Student: One target phenylalanine, set on a helix, has several antibody side chains gathered around it. What protein is this?

Tutor: A stress-response A/B barrel domain-containing protein from Hymenochaetales, possibly just one domain of it. All structures and outcomes here are model predictions, untested by experiment.

Student: I have an antibody Fv, with each chain numbered sequentially.

Target sequence: MNIVLVKFTEGATSAQKEDWKRRISFLPSAIPEIKSLVCGKKIAHARDQGWDDGVILTFDNIYDMHTYSDATAHKEYQQATAEQTADKLIFDIEA

Starting design: VH: QVQLQQPGAEVVKPGASVRLSCKASGYTFTKYFMNWVKQRPGQGLEWIGNILLVKDEINHNEKFKSKATLTADTSSSTAYMQLSSLTSDDSAVYYCARARIFLGDFDYWGQGTTLTVSS VL: DVQMTQSPASLSVSVGETVTITCRASENVLTLLAWYQQKQGKSPQLLVYARSNLAAGVPSRFSGSGSGTQYSLKINSLQSEDFGSYYCQHQLGYPHTFGSGTKLEIK

What does heavy-chain Phe102→Leu/Leu103→Phe do in CDR-H3?

Tutor: Predicted affinity falls. Phe102 packs against target Phe26, Leu27, Ala30, Ala73, Glu76 and Tyr77, whereas leucine misses Ala30 and Glu76. Phe103 keeps its predecessor's partners. Poorer filling at 102 is a plausible cause, though the substitutions come together.

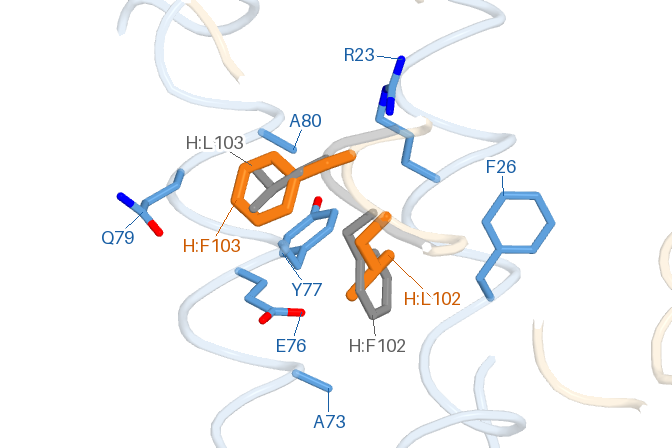
Heavy-chain Phe102→Leu/Leu103→Phe near target Phe26, Glu76 and Tyr77, with old side chains gray, new ones orange and target residues blue. In every panel, a dashed line is a polar contact in that particular model; the text goes by what most predictions agree on, which may be fewer bonds.

Student: And light-chain Tyr49→Ser, in the framework?

Tutor: The score is essentially unchanged. Tyrosine only grazes target Gln79, and serine makes no lasting contact, so little seems at stake. The parent sequence stays.

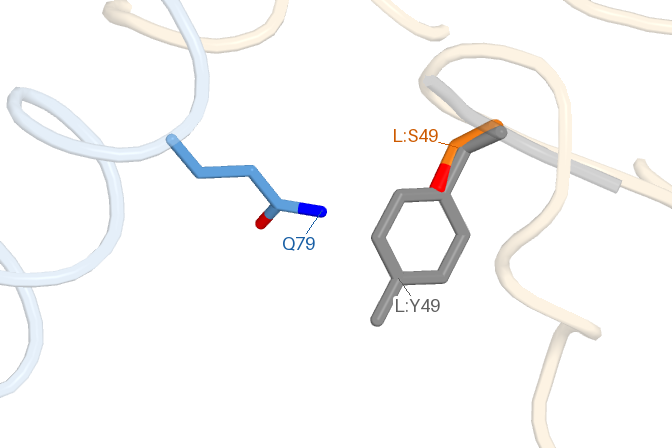
Light-chain Tyr49→Ser beside target Gln79.

Student: What about heavy-chain Leu103→Trp?

Tutor: There is no clear predicted change, and leucine stays. Tryptophan still covers target Gln79 and Ala80 but loses Glu76, as does the salt bridge from heavy-chain Arg100. The larger ring finds no new partner.

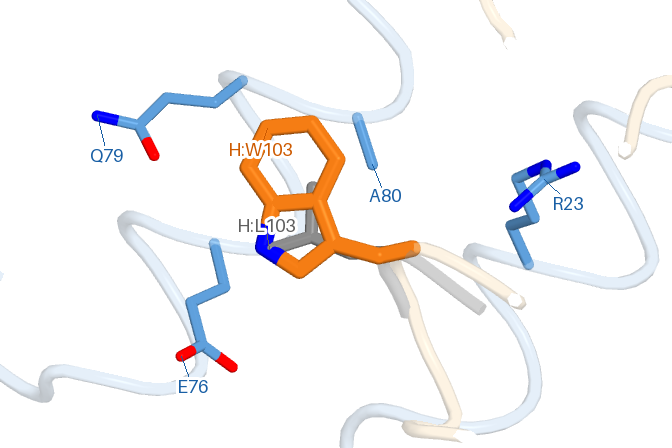
Heavy-chain Leu103→Trp with target Glu76, Gln79 and Ala80.

Student: Light-chain Asn53→Gln, in CDR-L2?

Tutor: Predicted affinity holds level, so it is not adopted. The longer amide gives up asparagine's hydrogen bond to target Gln79, suggesting that this bond contributes little.

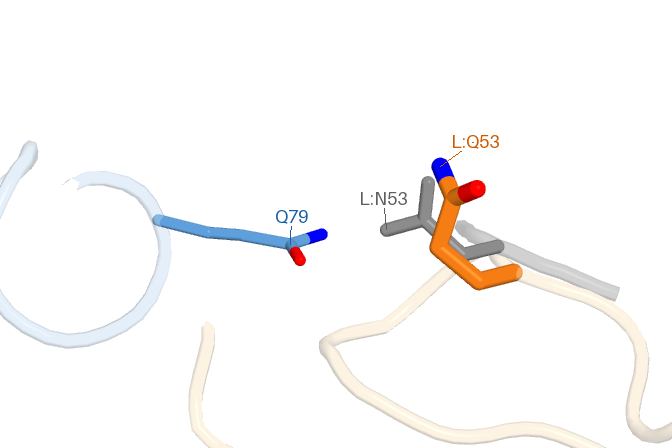
Light-chain Asn53→Gln near target Gln79.

Student: How does light-chain Ala50→Tyr fare in the same loop?

Tutor: It ties with the parent sequence, which stands. Tyrosine keeps alanine's packing on target Gln79 and adds a hydrogen bond to its backbone. However, heavy-chain contacts with Glu76 and light-chain Thr31's contact with Glu83 disappear, perhaps cancelling the benefit.

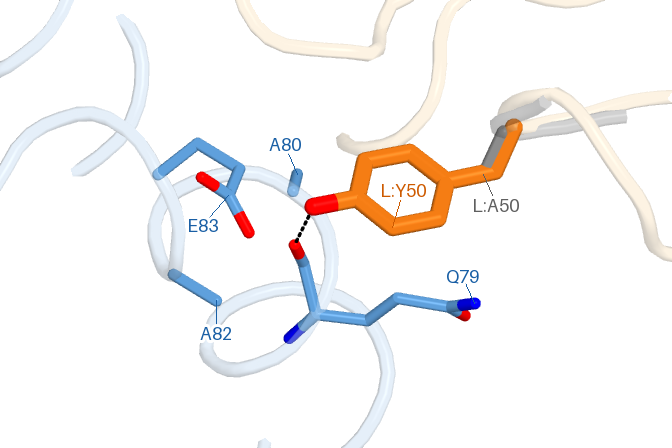
Light-chain Ala50→Tyr with target Gln79, Ala80 and Glu83.

Student: And heavy-chain Leu52→His/Leu103→Phe, spanning CDR-H2 and CDR-H3?

Tutor: Neither a gain nor a loss is predicted, and neither substitution is kept. The more polar histidine gives up leucine's packing on target Phe26, while Phe103 retains Glu76, Gln79 and Ala80. Opposing effects could be hidden in the pair.

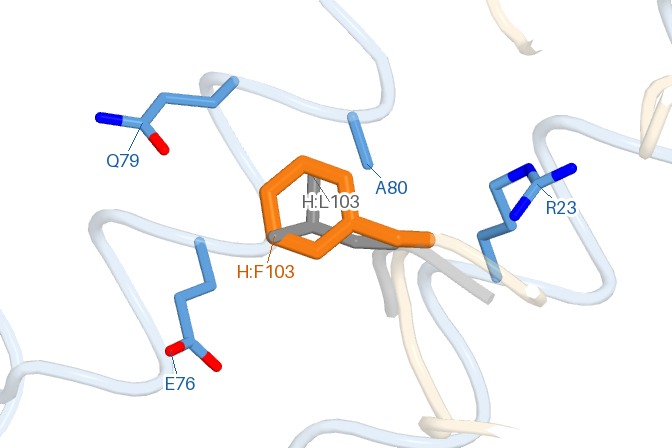
Heavy-chain Leu103→Phe, one of the two substitutions, against target Glu76, Gln79 and Ala80.

Student: What happens with light-chain Leu30→Tyr, in CDR-L1?

Tutor: This design is superior by the score and becomes the parent sequence. Leucine packs on target Gln16 and Gln84. Tyrosine also reaches Thr9 and Glu83 and hydrogen-bonds to Gln16, as light-chain Glu27 now does. A broad ring with a polar tip seems to suit this polar patch.

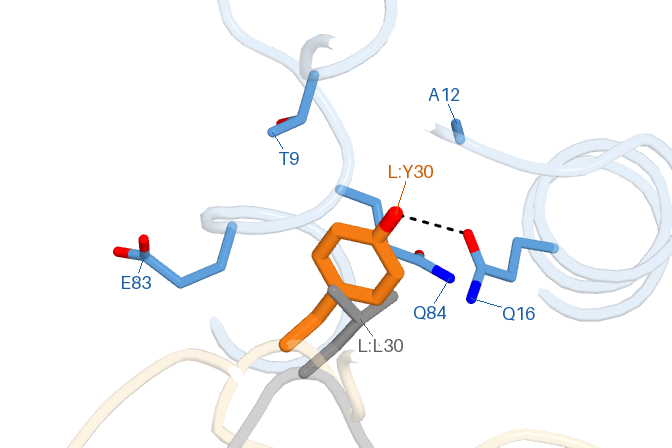
Light-chain Leu30→Tyr among target Thr9, Gln16, Glu83 and Gln84.

Student: From there, light-chain Tyr30→Asn/Ala50→Asn?

Tutor: That gives a predicted loss. Asn30 hydrogen-bonds to target Gln16 and the Glu83 backbone but falls short of Thr9, and light-chain Glu27 loses its bond. Position 50 only brushes Gln79 either way. Hydrogen bonds may not replace the ring's coverage, though neither substitution is isolated.

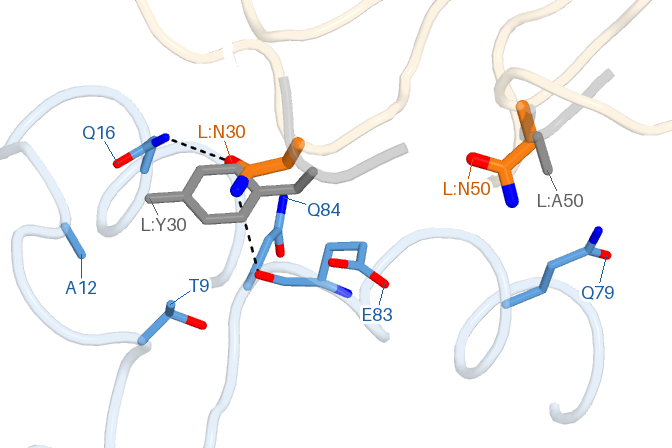
Light-chain Tyr30→Asn/Ala50→Asn with target Thr9, Gln16, Gln79 and Glu83.

Student: What about a charge in CDR-L1, light-chain Leu32→Asp?

Tutor: Predicted affinity stays about the same, so leucine remains. Aspartate trades packing on target Ala80 for a salt bridge to Arg23, but lies near the like-charged Asp19. Light-chain Gln91 also loses its backbone hydrogen bond to Arg23. Even with new polar contacts elsewhere, the effects appear to balance.

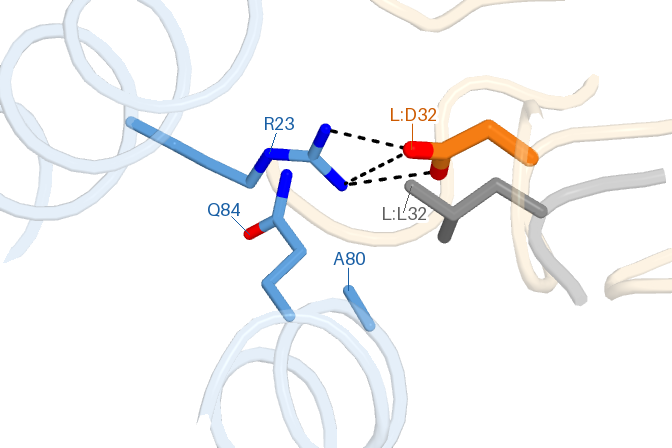
Light-chain Leu32→Asp near target Arg23 and Ala80.

Student: Back in the framework, light-chain Tyr49→Ile?

Tutor: The design is inferior by the score. Like serine earlier, isoleucine loses only a glancing touch on target Gln79, so the contacts do not explain why it fares differently.

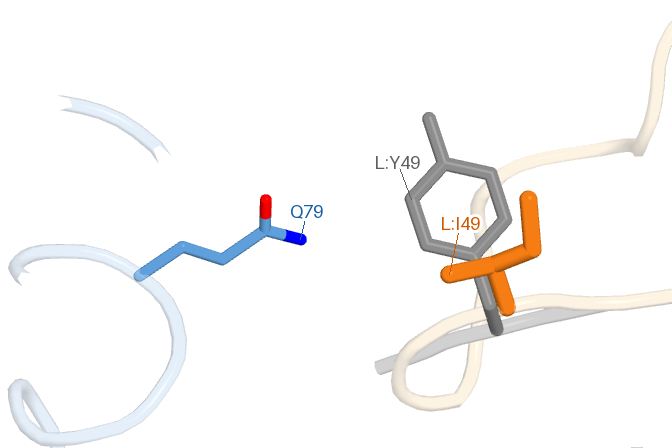
Light-chain Tyr49→Ile beside target Gln79.

Student: Light-chain Leu92→Trp, in CDR-L3?

Tutor: Predicted affinity falls. Leucine rests on target Gln16 and Asp19, while tryptophan shifts to Ala15 and Gln16. Light-chain Gly93 loses its backbone hydrogen bond to Asp19, Glu27 its bond to Gln16, and Tyr30 its packing on Thr9. The bulk probably unsettles both loops.

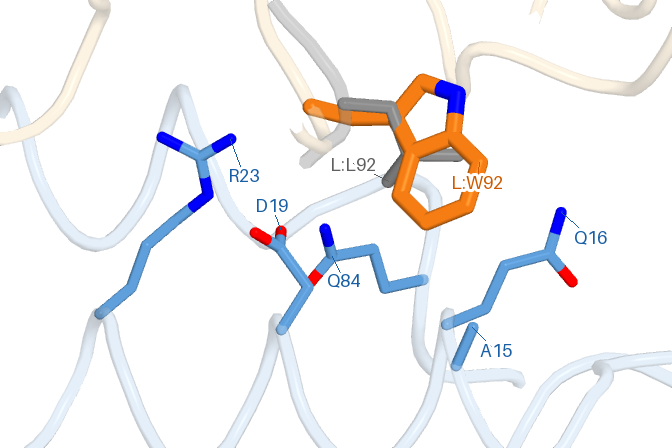
Light-chain Leu92→Trp with target Ala15, Gln16 and Asp19.

Student: And heavy-chain Ile101→Thr, in CDR-H3?

Tutor: A loss is predicted, although both side chains pack on target Phe26. The contacts alone don't show why, but a smaller, more polar residue presumably covers the aromatic ring less well.

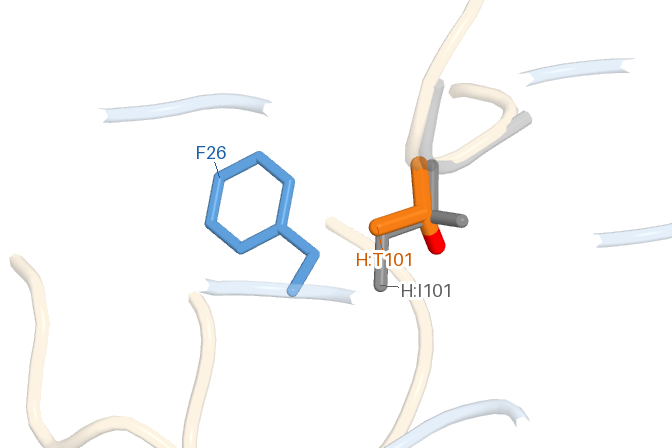
Heavy-chain Ile101→Thr against target Phe26.

Student: Next door, heavy-chain Phe102→Glu?

Tutor: Predicted affinity falls steeply. The backbone hydrogen bond to target Arg23 survives, but packing on Leu27, Ala30 and Ala73 goes, along with light-chain hydrogen bonds to Gln16. A carboxylate in this largely nonpolar pocket, beside Glu76, is probably costly. Both replacements tried here leave Ala30 uncovered.

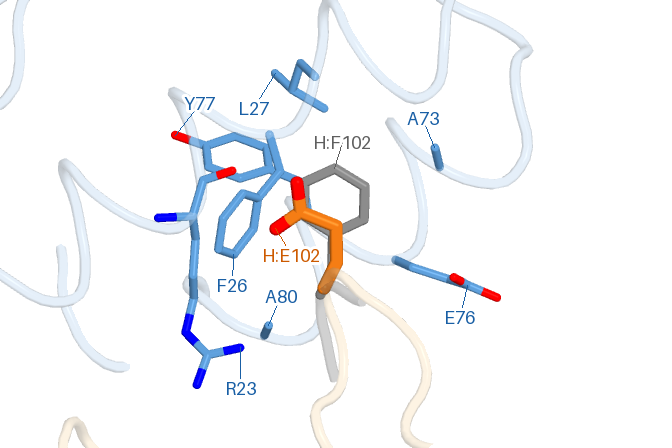
Heavy-chain Phe102→Glu among target Arg23, Phe26, Leu27, Glu76 and Tyr77.

Student: What of heavy-chain Leu103→Phe/light-chain Glu27→Leu?

Tutor: The pair brings a predicted gain and enters the parent sequence. Phe103 keeps target Glu76, Gln79 and Ala80, while Leu27, in CDR-L1, replaces a hydrogen bond to Gln16 with packing. Light-chain Tyr30 gains a hydrogen bond to Thr9, and Leu32 now meets Arg23. The fit may be snugger, but neither substitution appears alone, so neither can take the credit.

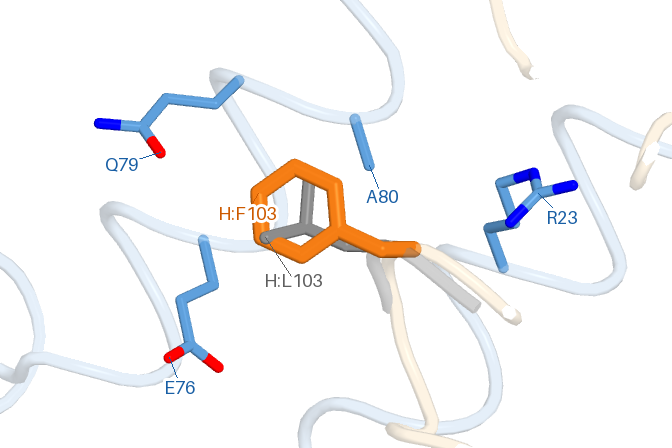
Heavy-chain Leu103→Phe, one substitution of the pair, with target Arg23, Glu76, Gln79 and Ala80.

Student: And light-chain Tyr30→Leu in that background?

Tutor: It is inferior by the score. Leucine still packs on target Gln16, Glu83 and Gln84, but loses all contact with Thr9 and the hydrogen bond to Gln16. Light-chain Leu27 also leaves Gln16. This supports the inference that tyrosine's reach and hydroxyl matter together.

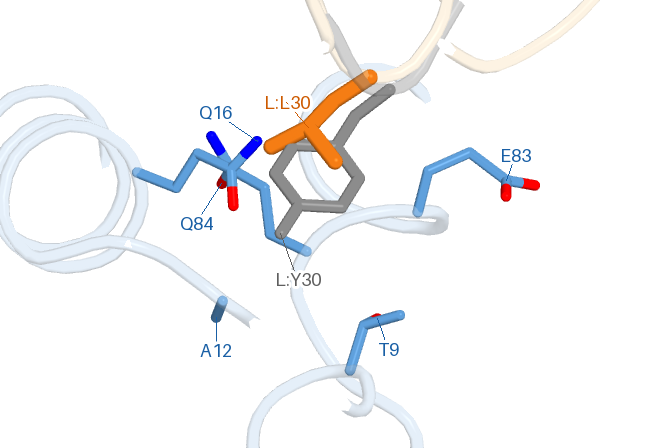
Light-chain Tyr30→Leu among target Thr9, Gln16, Glu83 and Gln84.

Student: How about heavy-chain Gly104→Glu, in CDR-H3?

Tutor: Predicted affinity rises, and the substitution is kept. Glycine has no lasting target contact, whereas glutamate forms salt bridges with Arg22 and Arg23. Asp19 is close here too, but two positive partners apparently outweigh the repulsion. Unlike light-chain Asp32, this acid sacrifices no packing.

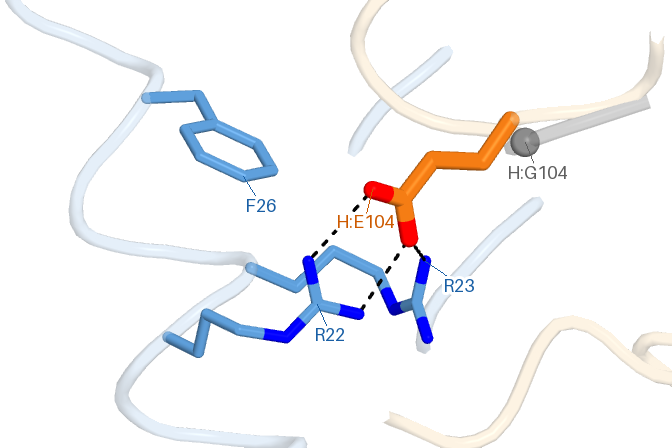
Heavy-chain Gly104→Glu with target Arg22, Arg23 and Phe26.

Student: Which design is best overall?

Tutor: That last one, far superior to the start by the score, with a confidently predicted interface. It carries heavy-chain Leu103→Phe/Gly104→Glu and light-chain Glu27→Leu/Leu30→Tyr.

Final design: VH: QVQLQQPGAEVVKPGASVRLSCKASGYTFTKYFMNWVKQRPGQGLEWIGNILLVKDEINHNEKFKSKATLTADTSSSTAYMQLSSLTSDDSAVYYCARARIFFEDFDYWGQGTTLTVSS VL: DVQMTQSPASLSVSVGETVTITCRASLNVYTLLAWYQQKQGKSPQLLVYARSNLAAGVPSRFSGSGSGTQYSLKINSLQSEDFGSYYCQHQLGYPHTFGSGTKLEIK

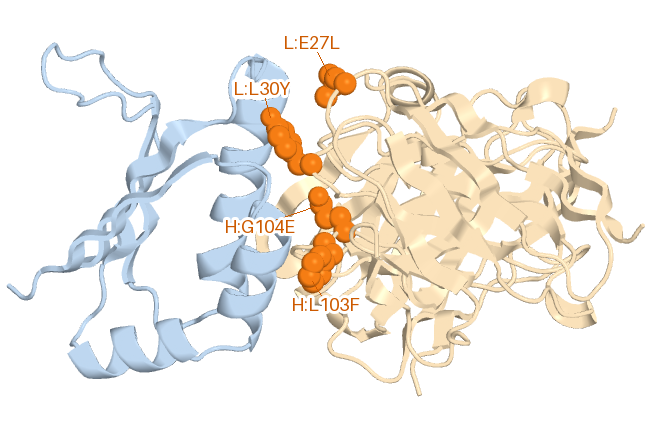
The whole final complex, with the target pale blue, the binder pale orange and side chains that differ from the start as orange spheres.

Student: So what does this target want from a binder?

Tutor: The predictions favor a nonpolar core, with heavy-chain Ile101 on target Phe26 and heavy-chain Phe102 filling the pocket between Phe26, Ala30 and Tyr77. Around it they favor a heavy-chain glutamate at 104 for Arg22 and Arg23, and a light-chain tyrosine at 30 spanning Thr9, Gln16, Glu83 and Gln84. Heavy-chain 103 accepts several hydrophobic side chains over Ala80, with phenylalanine favored in combination with light-chain Leu27.

Hydrogen bonds to target Gln79 appear to offer little. The predictions argue against smaller or more polar residues at heavy-chain 101 and 102, above all an acid at 102, and against shortening light-chain Tyr30 or placing tryptophan at light-chain 92 or isoleucine at light-chain 49.